The target was a DprA winged helix domain-containing protein from Rhizobium. Its binding site spanned a helical face and the neighbouring strand and loops.

Target sequence: MNRYDQTKVALLKLLPEPEGTLDLYAIGEPLVAQGFSQDEITNVLLSLEAQKVIELLPGNCLRVTKRLPEG

Starting antibody Fv: VH: EVQLVESGGGLVQPGGSLRLSCAASGFTPDVIVSHWVRQAPGKGLEWVASILLSSGAASYADSVKGRFTISADTSKNTAYLQMNSLRAEDTAVYYCARTGWDYSSGNVNLAMDYWGQGTLVTVSS VL: DIQMTQSPSSLSASVGDRVTITCRASQSVIFGYLAWYQQKPGKAPKLLIYSASNLQSGVPSRFSGSRSGTDFTLTISSLQPEDFATYYCQQQNGVFDATFGQGTKVELK

Structure prediction before any mutation:
Amino acid sequence: MNRYDQTKVALLKLLPEPEGTLDLYAIGEPLVAQGFSQDEITNVLLSLEAQKVIELLPGNCLRVTKRLPEG
Amino acid sequence: EVQLVESGGGLVQPGGSLRLSCAASGFTPDVIVSHWVRQAPGKGLEWVASILLSSGAASYADSVKGRFTISADTSKNTAYLQMNSLRAEDTAVYYCARTGWDYSSGNVNLAMDYWGQGTLVTVSS
Amino acid sequence: DIQMTQSPSSLSASVGDRVTITCRASQSVIFGYLAWYQQKPGKAPKLLIYSASNLQSGVPSRFSGSRSGTDFTLTISSLQPEDFATYYCQQQNGVFDATFGQGTKVELK
């Protein structure tokens, strides 16, 4: 599993249920502690936003708009 | 050829309105965030507003909230800044800037990597 | 909100000098990006450094950036005549929220 997929799997575990919101620090801190870089995390967030899985919000937050399957 | 082109600046009375445009062309990948940054004469840079083009979500500096509205027309790769209730302290050169994203590159650059040349807005009696 | 404190506000230096400019963020930012920009009179700013330490394409290697906690440093290892300019740090908190430092003017001694 490549680095992007590893980051995505770890990030998806942190997302709330659809329509939930989350401060991006609540994603960033645990993933950095697991050894993911800020660039790796950001790349996944932008990809998920492009896929309409999340909506990036002002105030360094996101809203989950749909659930992806594992993996 | 990569370009950001601002337009719409000019002289306006206090309380008046102006609409700035920022047209982007030649970017690969496409622009994902458009920004407005202003600089008053002899002063530093001040971020004004940003818009995420995919969703239309926008954020504003406290100094302009409720008076300025950023919007975008993604079919034209153009962002707009509607400025209402203008005040003398809004006098500045207004730059547009962009954040692009190349998903394939492996390096994420969320900085403002391209800037226009600016358009002057003067708010004076 | 992240506040950026940039220092010094100005400095005088000679060609060949090592120049160091600092920014301090008011809080640690995990998903925030710090960038450094150069601006010359009458011109738009130019990106030098993104993500605290990554050199933008086309920027000379004498420019470097570093981070220690909430302290960020731009270093010019050997100042050149074209480097006399004003430098700004900028924190991007997520994809929207940006804050610029007040700027540092680098002048010829």

Numbering runs sequentially along each chain, with no antibody scheme applied. Binder residues are marked VH or VL, and unmarked residues belong to the target. In the starting design, CDR-L1 and CDR-H3 lay against the target helices, between L24 and L46, while CDR-H2 and CDR-L3 met the stretch from E49 to N60. All structures and binding outcomes described here were computed, and none was measured.

## Mutant 1: VL F31G

VL F31G was predicted to impair binding relative to the starting design. The CDR-L1 phenylalanine had rested against target L24 and L45, a hydrophobic patch that glycine has no side chain to cover. Losing that cover was a likely cause, although the mutant could not be placed reliably on the target. The starting design remained the running best.

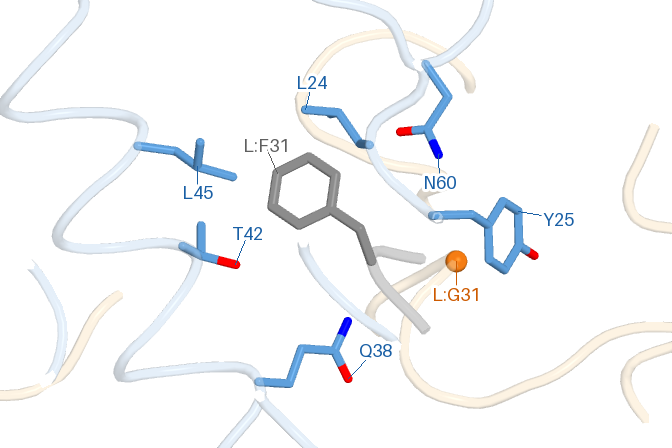
VL F31G, with the old side chain in gray, the new residue in orange and target residues, including L24 and L45, in blue. Dashes in these pictures mark polar contacts in a single prediction; the text follows the consensus of the predictions, so the two can differ.

## Mutant 2: VH A57S

VH A57S was predicted to improve binding and became the running best. In CDR-H2, the alanine had only grazed target L56, whereas serine formed a hydrogen bond to E55 on the strand. A small hydroxyl donor suits a carboxylate, which plausibly explained the gain. VH W101 also acquired a packing contact with target N43.

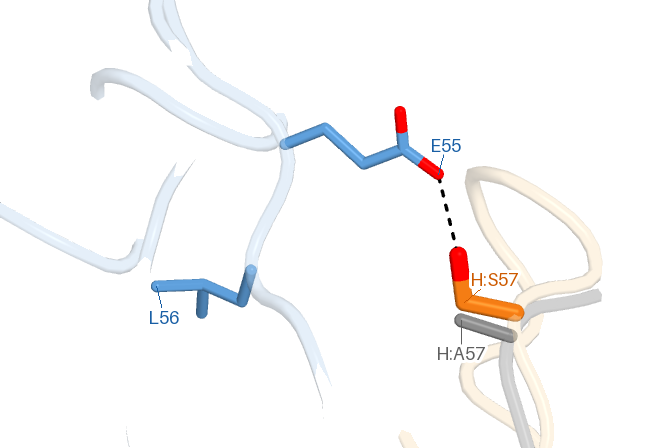
VH A57S beside target E55 and L56.

## Mutant 3: VL F31Y

The mutation VL F31Y was predicted to impair binding severely and was discarded. In the running best, the phenylalanine sat among target L24, G28, I41 and L45, but with tyrosine no dependable binding arrangement emerged. The two side chains differ only by a hydroxyl, suggesting that this nonpolar pocket had neither room nor a partner for it.

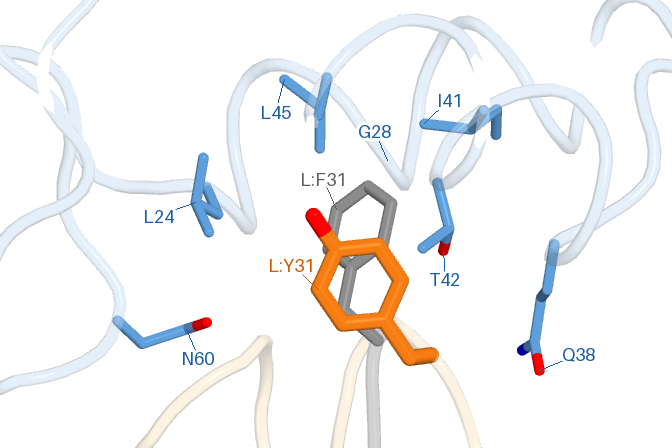
VL F31Y among target residues including L24, G28, I41 and L45.

## Mutant 4: VH Y103P

With VH Y103P, binding was predicted to improve, and the mutation was carried forward. Neither residue at this CDR-H3 position touched the target consistently. Elsewhere, VL V29 gained contact with target Y25, VL I30 lost E29, and VL F31 exchanged G28 and I41 for T42. Proline may have restrained the loop in a useful shape, but the contacts gave no clear explanation.

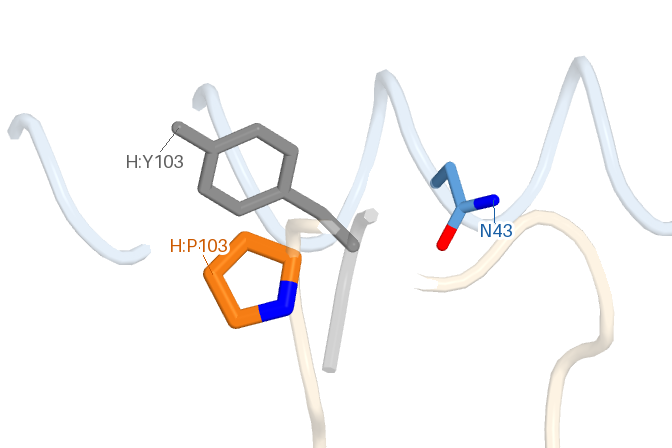
VH Y103P shown with target N43.

## Mutant 5: VH M112F/VL N93D

The pair VH M112F/VL N93D was predicted to improve binding, and both mutations entered the running best. In CDR-L3, a marginal contact between VL N93 and target N60 became a hydrogen bond, consistent with aspartate being a good acceptor for an amide. VH position 112 had no lasting target contact before or after, and the backbone of VL S28 lost a hydrogen bond to target Y25. The new bond was a possible cause, but neither mutation was tested alone.

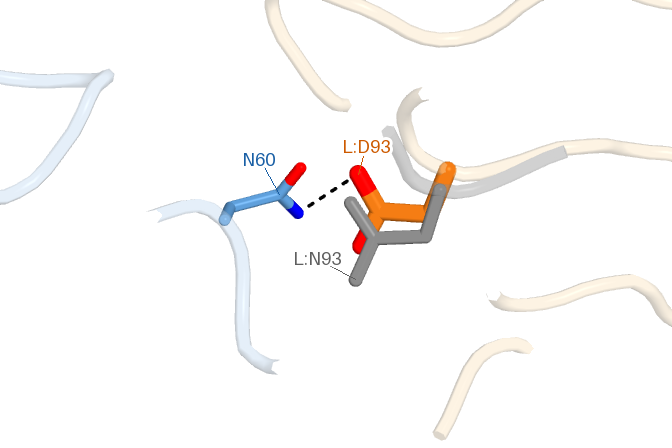
VL N93D next to target N60.

## Mutant 6: VL G32S/V95I

VL G32S/V95I was predicted to impair binding and was not retained. VL position 32 kept its backbone hydrogen bond to target Q38, VL position 95 still lay against L56, and VL F31 added a contact with Y25. These contacts did not account for the decline, which could not be assigned to either mutation.

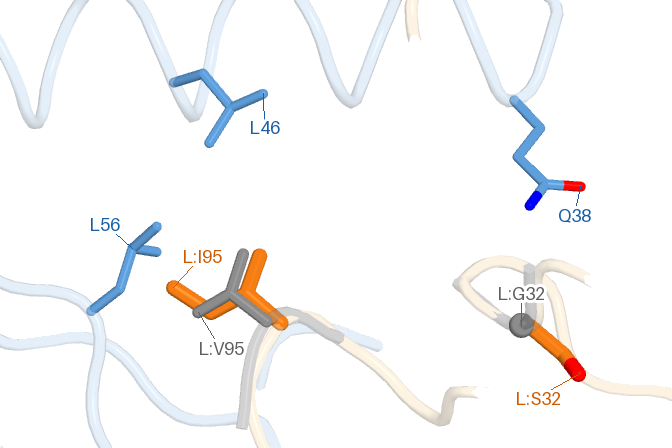
VL G32S/V95I with target Q38, L46 and L56.

## Mutant 7: VH W101H

For VH W101H, the prediction was greatly impaired binding, so tryptophan stayed. This CDR-H3 residue had hydrogen-bonded to target N43 while lying across L46 and S47. Histidine retained only the L46 contact. Its smaller, more polar ring probably could not cover the helix as the broad indole did.

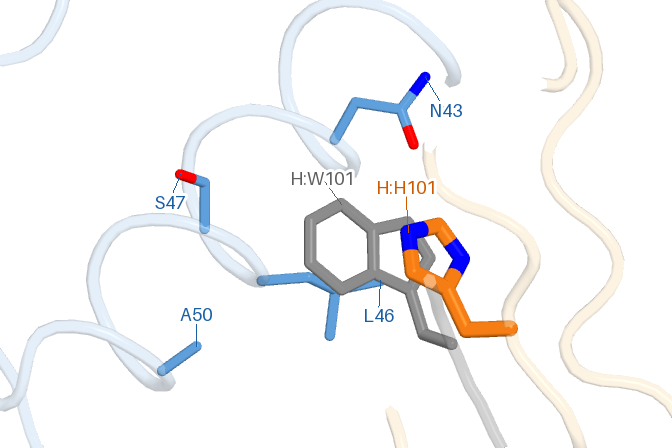
VH W101H facing target N43, L46, S47 and A50.

## Mutant 8: VL I30T

VL I30T, in CDR-L1, was predicted to impair binding and was set aside. Isoleucine had contacted target Y25 and G28, whereas threonine reached only Y25. A helical glycine leaves space for a partner's side chain, and the shorter, more polar threonine presumably filled that space less well.

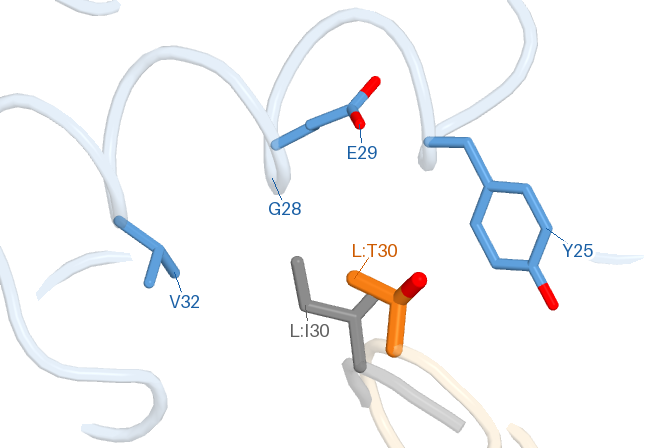
VL I30T near target Y25, G28, E29 and V32.

## Mutant 9: VL F96N

Binding was predicted to be strongly impaired by VL F96N, leaving the running best unchanged. The CDR-L3 phenylalanine had covered target L56, L57 and P58, where the strand runs into a loop. The mutant's placement was too uncertain for its contacts to be read, but a small polar amide was probably a poor match for this hydrophobic surface.

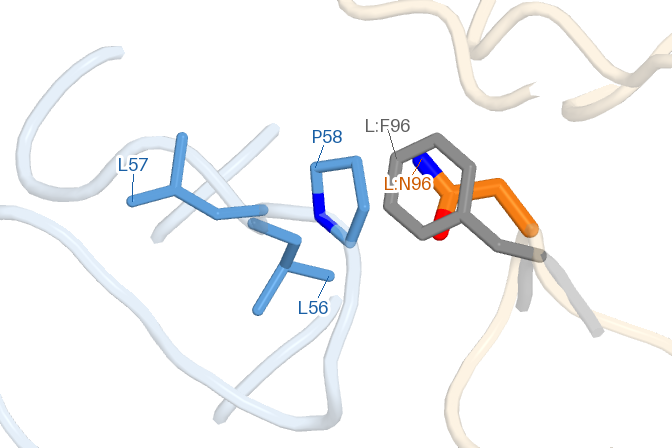
VL F96N with target L56, L57 and P58.

## Mutant 10: VL I30L

VL I30L left predicted binding essentially unchanged and was not adopted. Leucine preserved the packing against target Y25 and G28, and its backbone formed hydrogen bonds to Y25 and Q38. VL F31 also came into contact with Y25. These additions brought no evident benefit, and the comparison with threonine suggested that aliphatic bulk mattered more here than the exact branching.

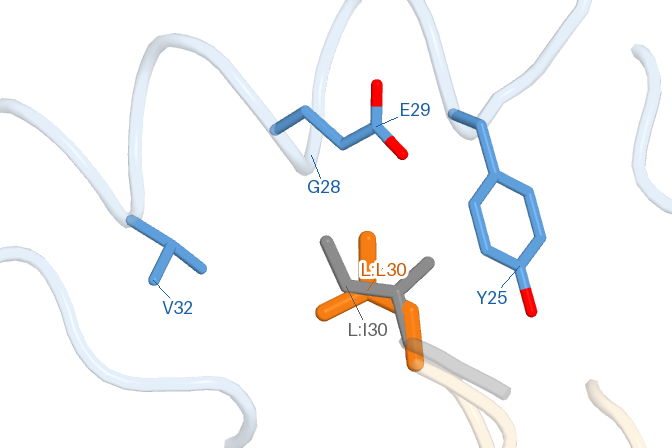
VL I30L alongside target Y25, G28, E29 and V32.

## Mutant 11: VH S55R/W101H

Together, VH S55R/W101H were predicted to impair binding severely, and neither was kept. VH S55 had touched only target E55. Arginine made a salt bridge with E49, hydrogen-bonded to T65 and the backbones of K52 and I54, and lay against K52, E55 and T65. VH H101 held the N43 hydrogen bond this time, along with the L46 contact, but again lacked S47. Because VH W101H alone had carried a large predicted penalty, it was the likelier cause. The arginine's new contacts did not rescue the pair, and its own effect remained unknown.

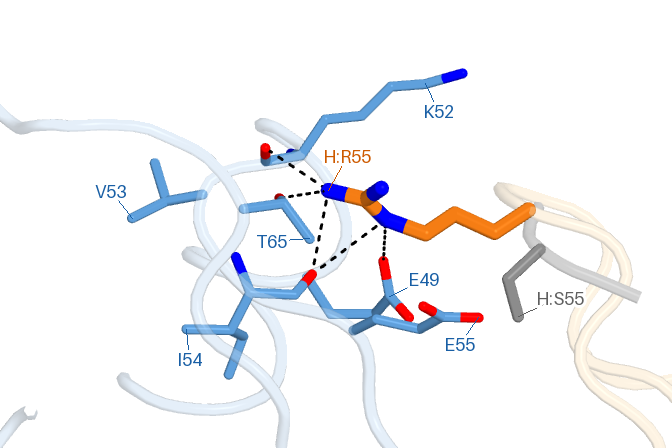
VH S55R amid target residues including E49, K52, I54, E55 and T65.

## Mutant 12: VL Y33W

VL Y33W was predicted to impair binding by a wide margin and was dropped. The CDR-L1 tyrosine had pressed against target Q38 and T42 and formed hydrogen bonds to D39 and T42. Tryptophan kept only the Q38 contact. This polar stretch of helix appeared to favor the phenolic hydroxyl, which can both donate and accept hydrogen bonds, over a larger ring.

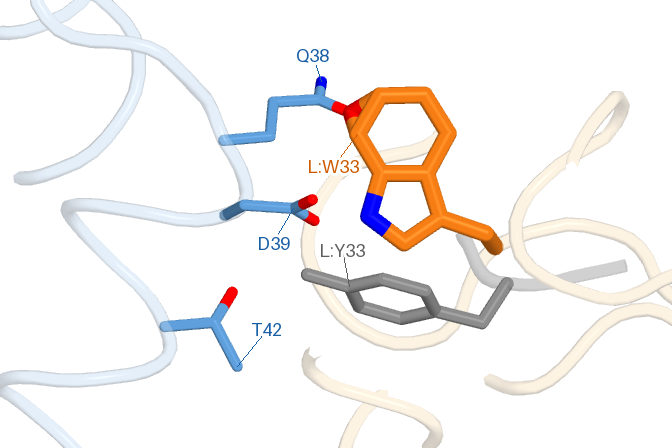
VL Y33W beside target Q38, D39 and T42.

## Mutant 13: VH S55A

No appreciable change in binding was predicted for VH S55A, and the running best kept its serine. Alanine contacted target E55 as serine had, while VH S57 gained a hydrogen bond to the backbone of target L56. The hydroxyl of VH S55 therefore seemed dispensable.

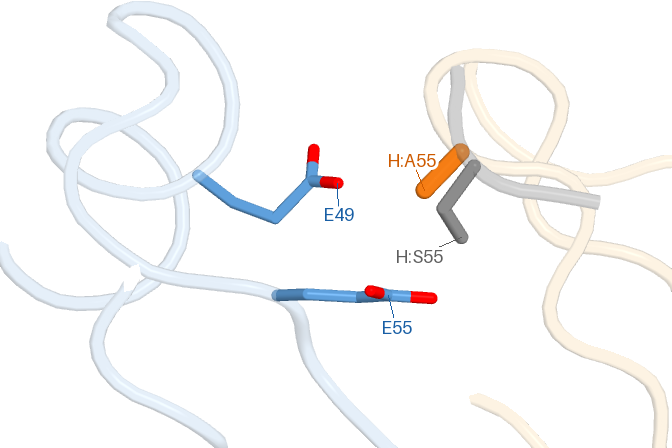
VH S55A with target E49 and E55.

## Mutant 14: VH S59P/N107D

The double mutant VH S59P/N107D was predicted to impair binding and was not carried forward. In CDR-H2, proline maintained the serine's contact with target P58. In CDR-H3, the asparagine had brushed target D39, whereas aspartate made no persistent contact. Repulsion between the two carboxylates or backbone strain from proline could have contributed, but their effects were not separated.

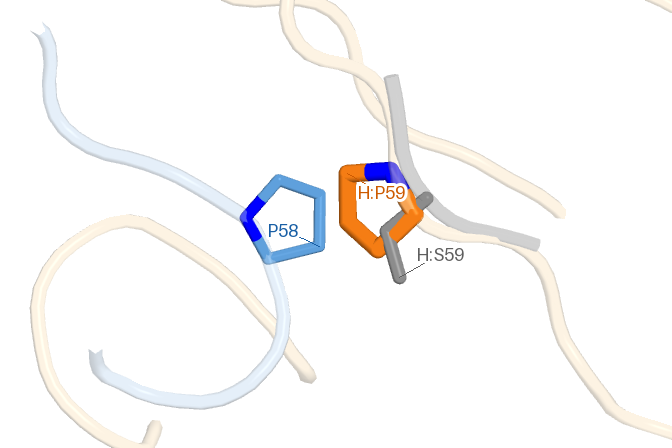
VH S59P next to target P58.

## Mutant 15: VL F96W

VL F96W was predicted to impair binding, so phenylalanine was retained. Tryptophan still covered target L56, L57 and P58, but the adjacent VL V95 lost its contact with L56, perhaps crowded by the larger ring. The penalty was milder than with asparagine, consistent with a surface that favored a hydrophobic partner and was also sensitive to its size.

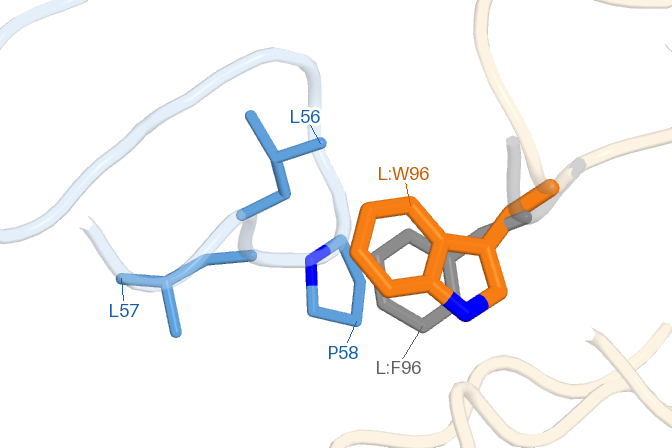
VL F96W against target L56, L57 and P58.

## Final design

The best design overall was mutant 5, which carried VH A57S/Y103P/M112F and VL N93D. It was predicted to bind far better than the starting design, with moderate confidence in the modelled interface.

Final sequence: VH: EVQLVESGGGLVQPGGSLRLSCAASGFTPDVIVSHWVRQAPGKGLEWVASILLSSGSASYADSVKGRFTISADTSKNTAYLQMNSLRAEDTAVYYCARTGWDPSSGNVNLAFDYWGQGTLVTVSS VL: DIQMTQSPSSLSASVGDRVTITCRASQSVIFGYLAWYQQKPGKAPKLLIYSASNLQSGVPSRFSGSRSGTDFTLTISSLQPEDFATYYCQQQDGVFDATFGQGTKVELK

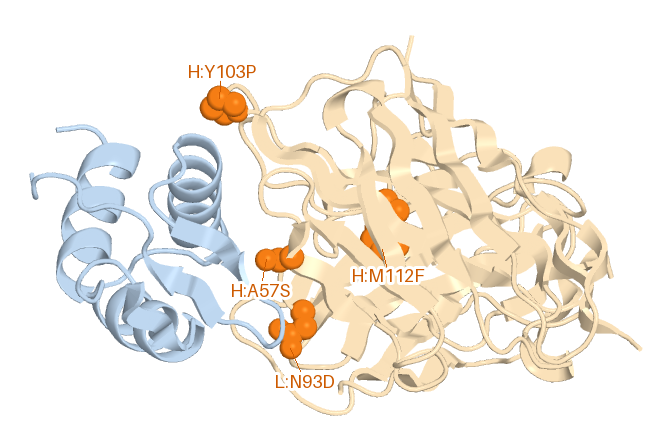
The whole final complex, with the target in pale blue, the binder in pale orange and the side chains changed from the start as orange spheres.

## What the target favored

On the target helices, the predictions favored aromatic residues matched to their surroundings. These were VL F31 in the nonpolar pocket around L24 and L45, VL Y33 with hydrogen bonds to D39 and T42, and VH W101 across N43, L46 and S47. Beside target Y25 and G28, either isoleucine or leucine served at VL position 30.

Along the strand and loop, they favored VL F96 over L56, L57 and P58, and a small hydrogen-bond donor, VH S57, facing E55. VH position 55 accepted serine or alanine. VL D93 bonded to target N60 but was assessed only together with VH F112, and VH P103 was favored without a consistent contact of its own.

The predictions argued against removing the ring of VL F31 or adding a hydroxyl to it, enlarging VL Y33 or VL F96 to tryptophan, and placing smaller polar residues at VL I30, VL F96 or VH W101. The pairs VL G32S/V95I and VH S59P/N107D were also disfavored. Overall, they favored keeping the aromatic anchors intact and seeking gains at the positions around them.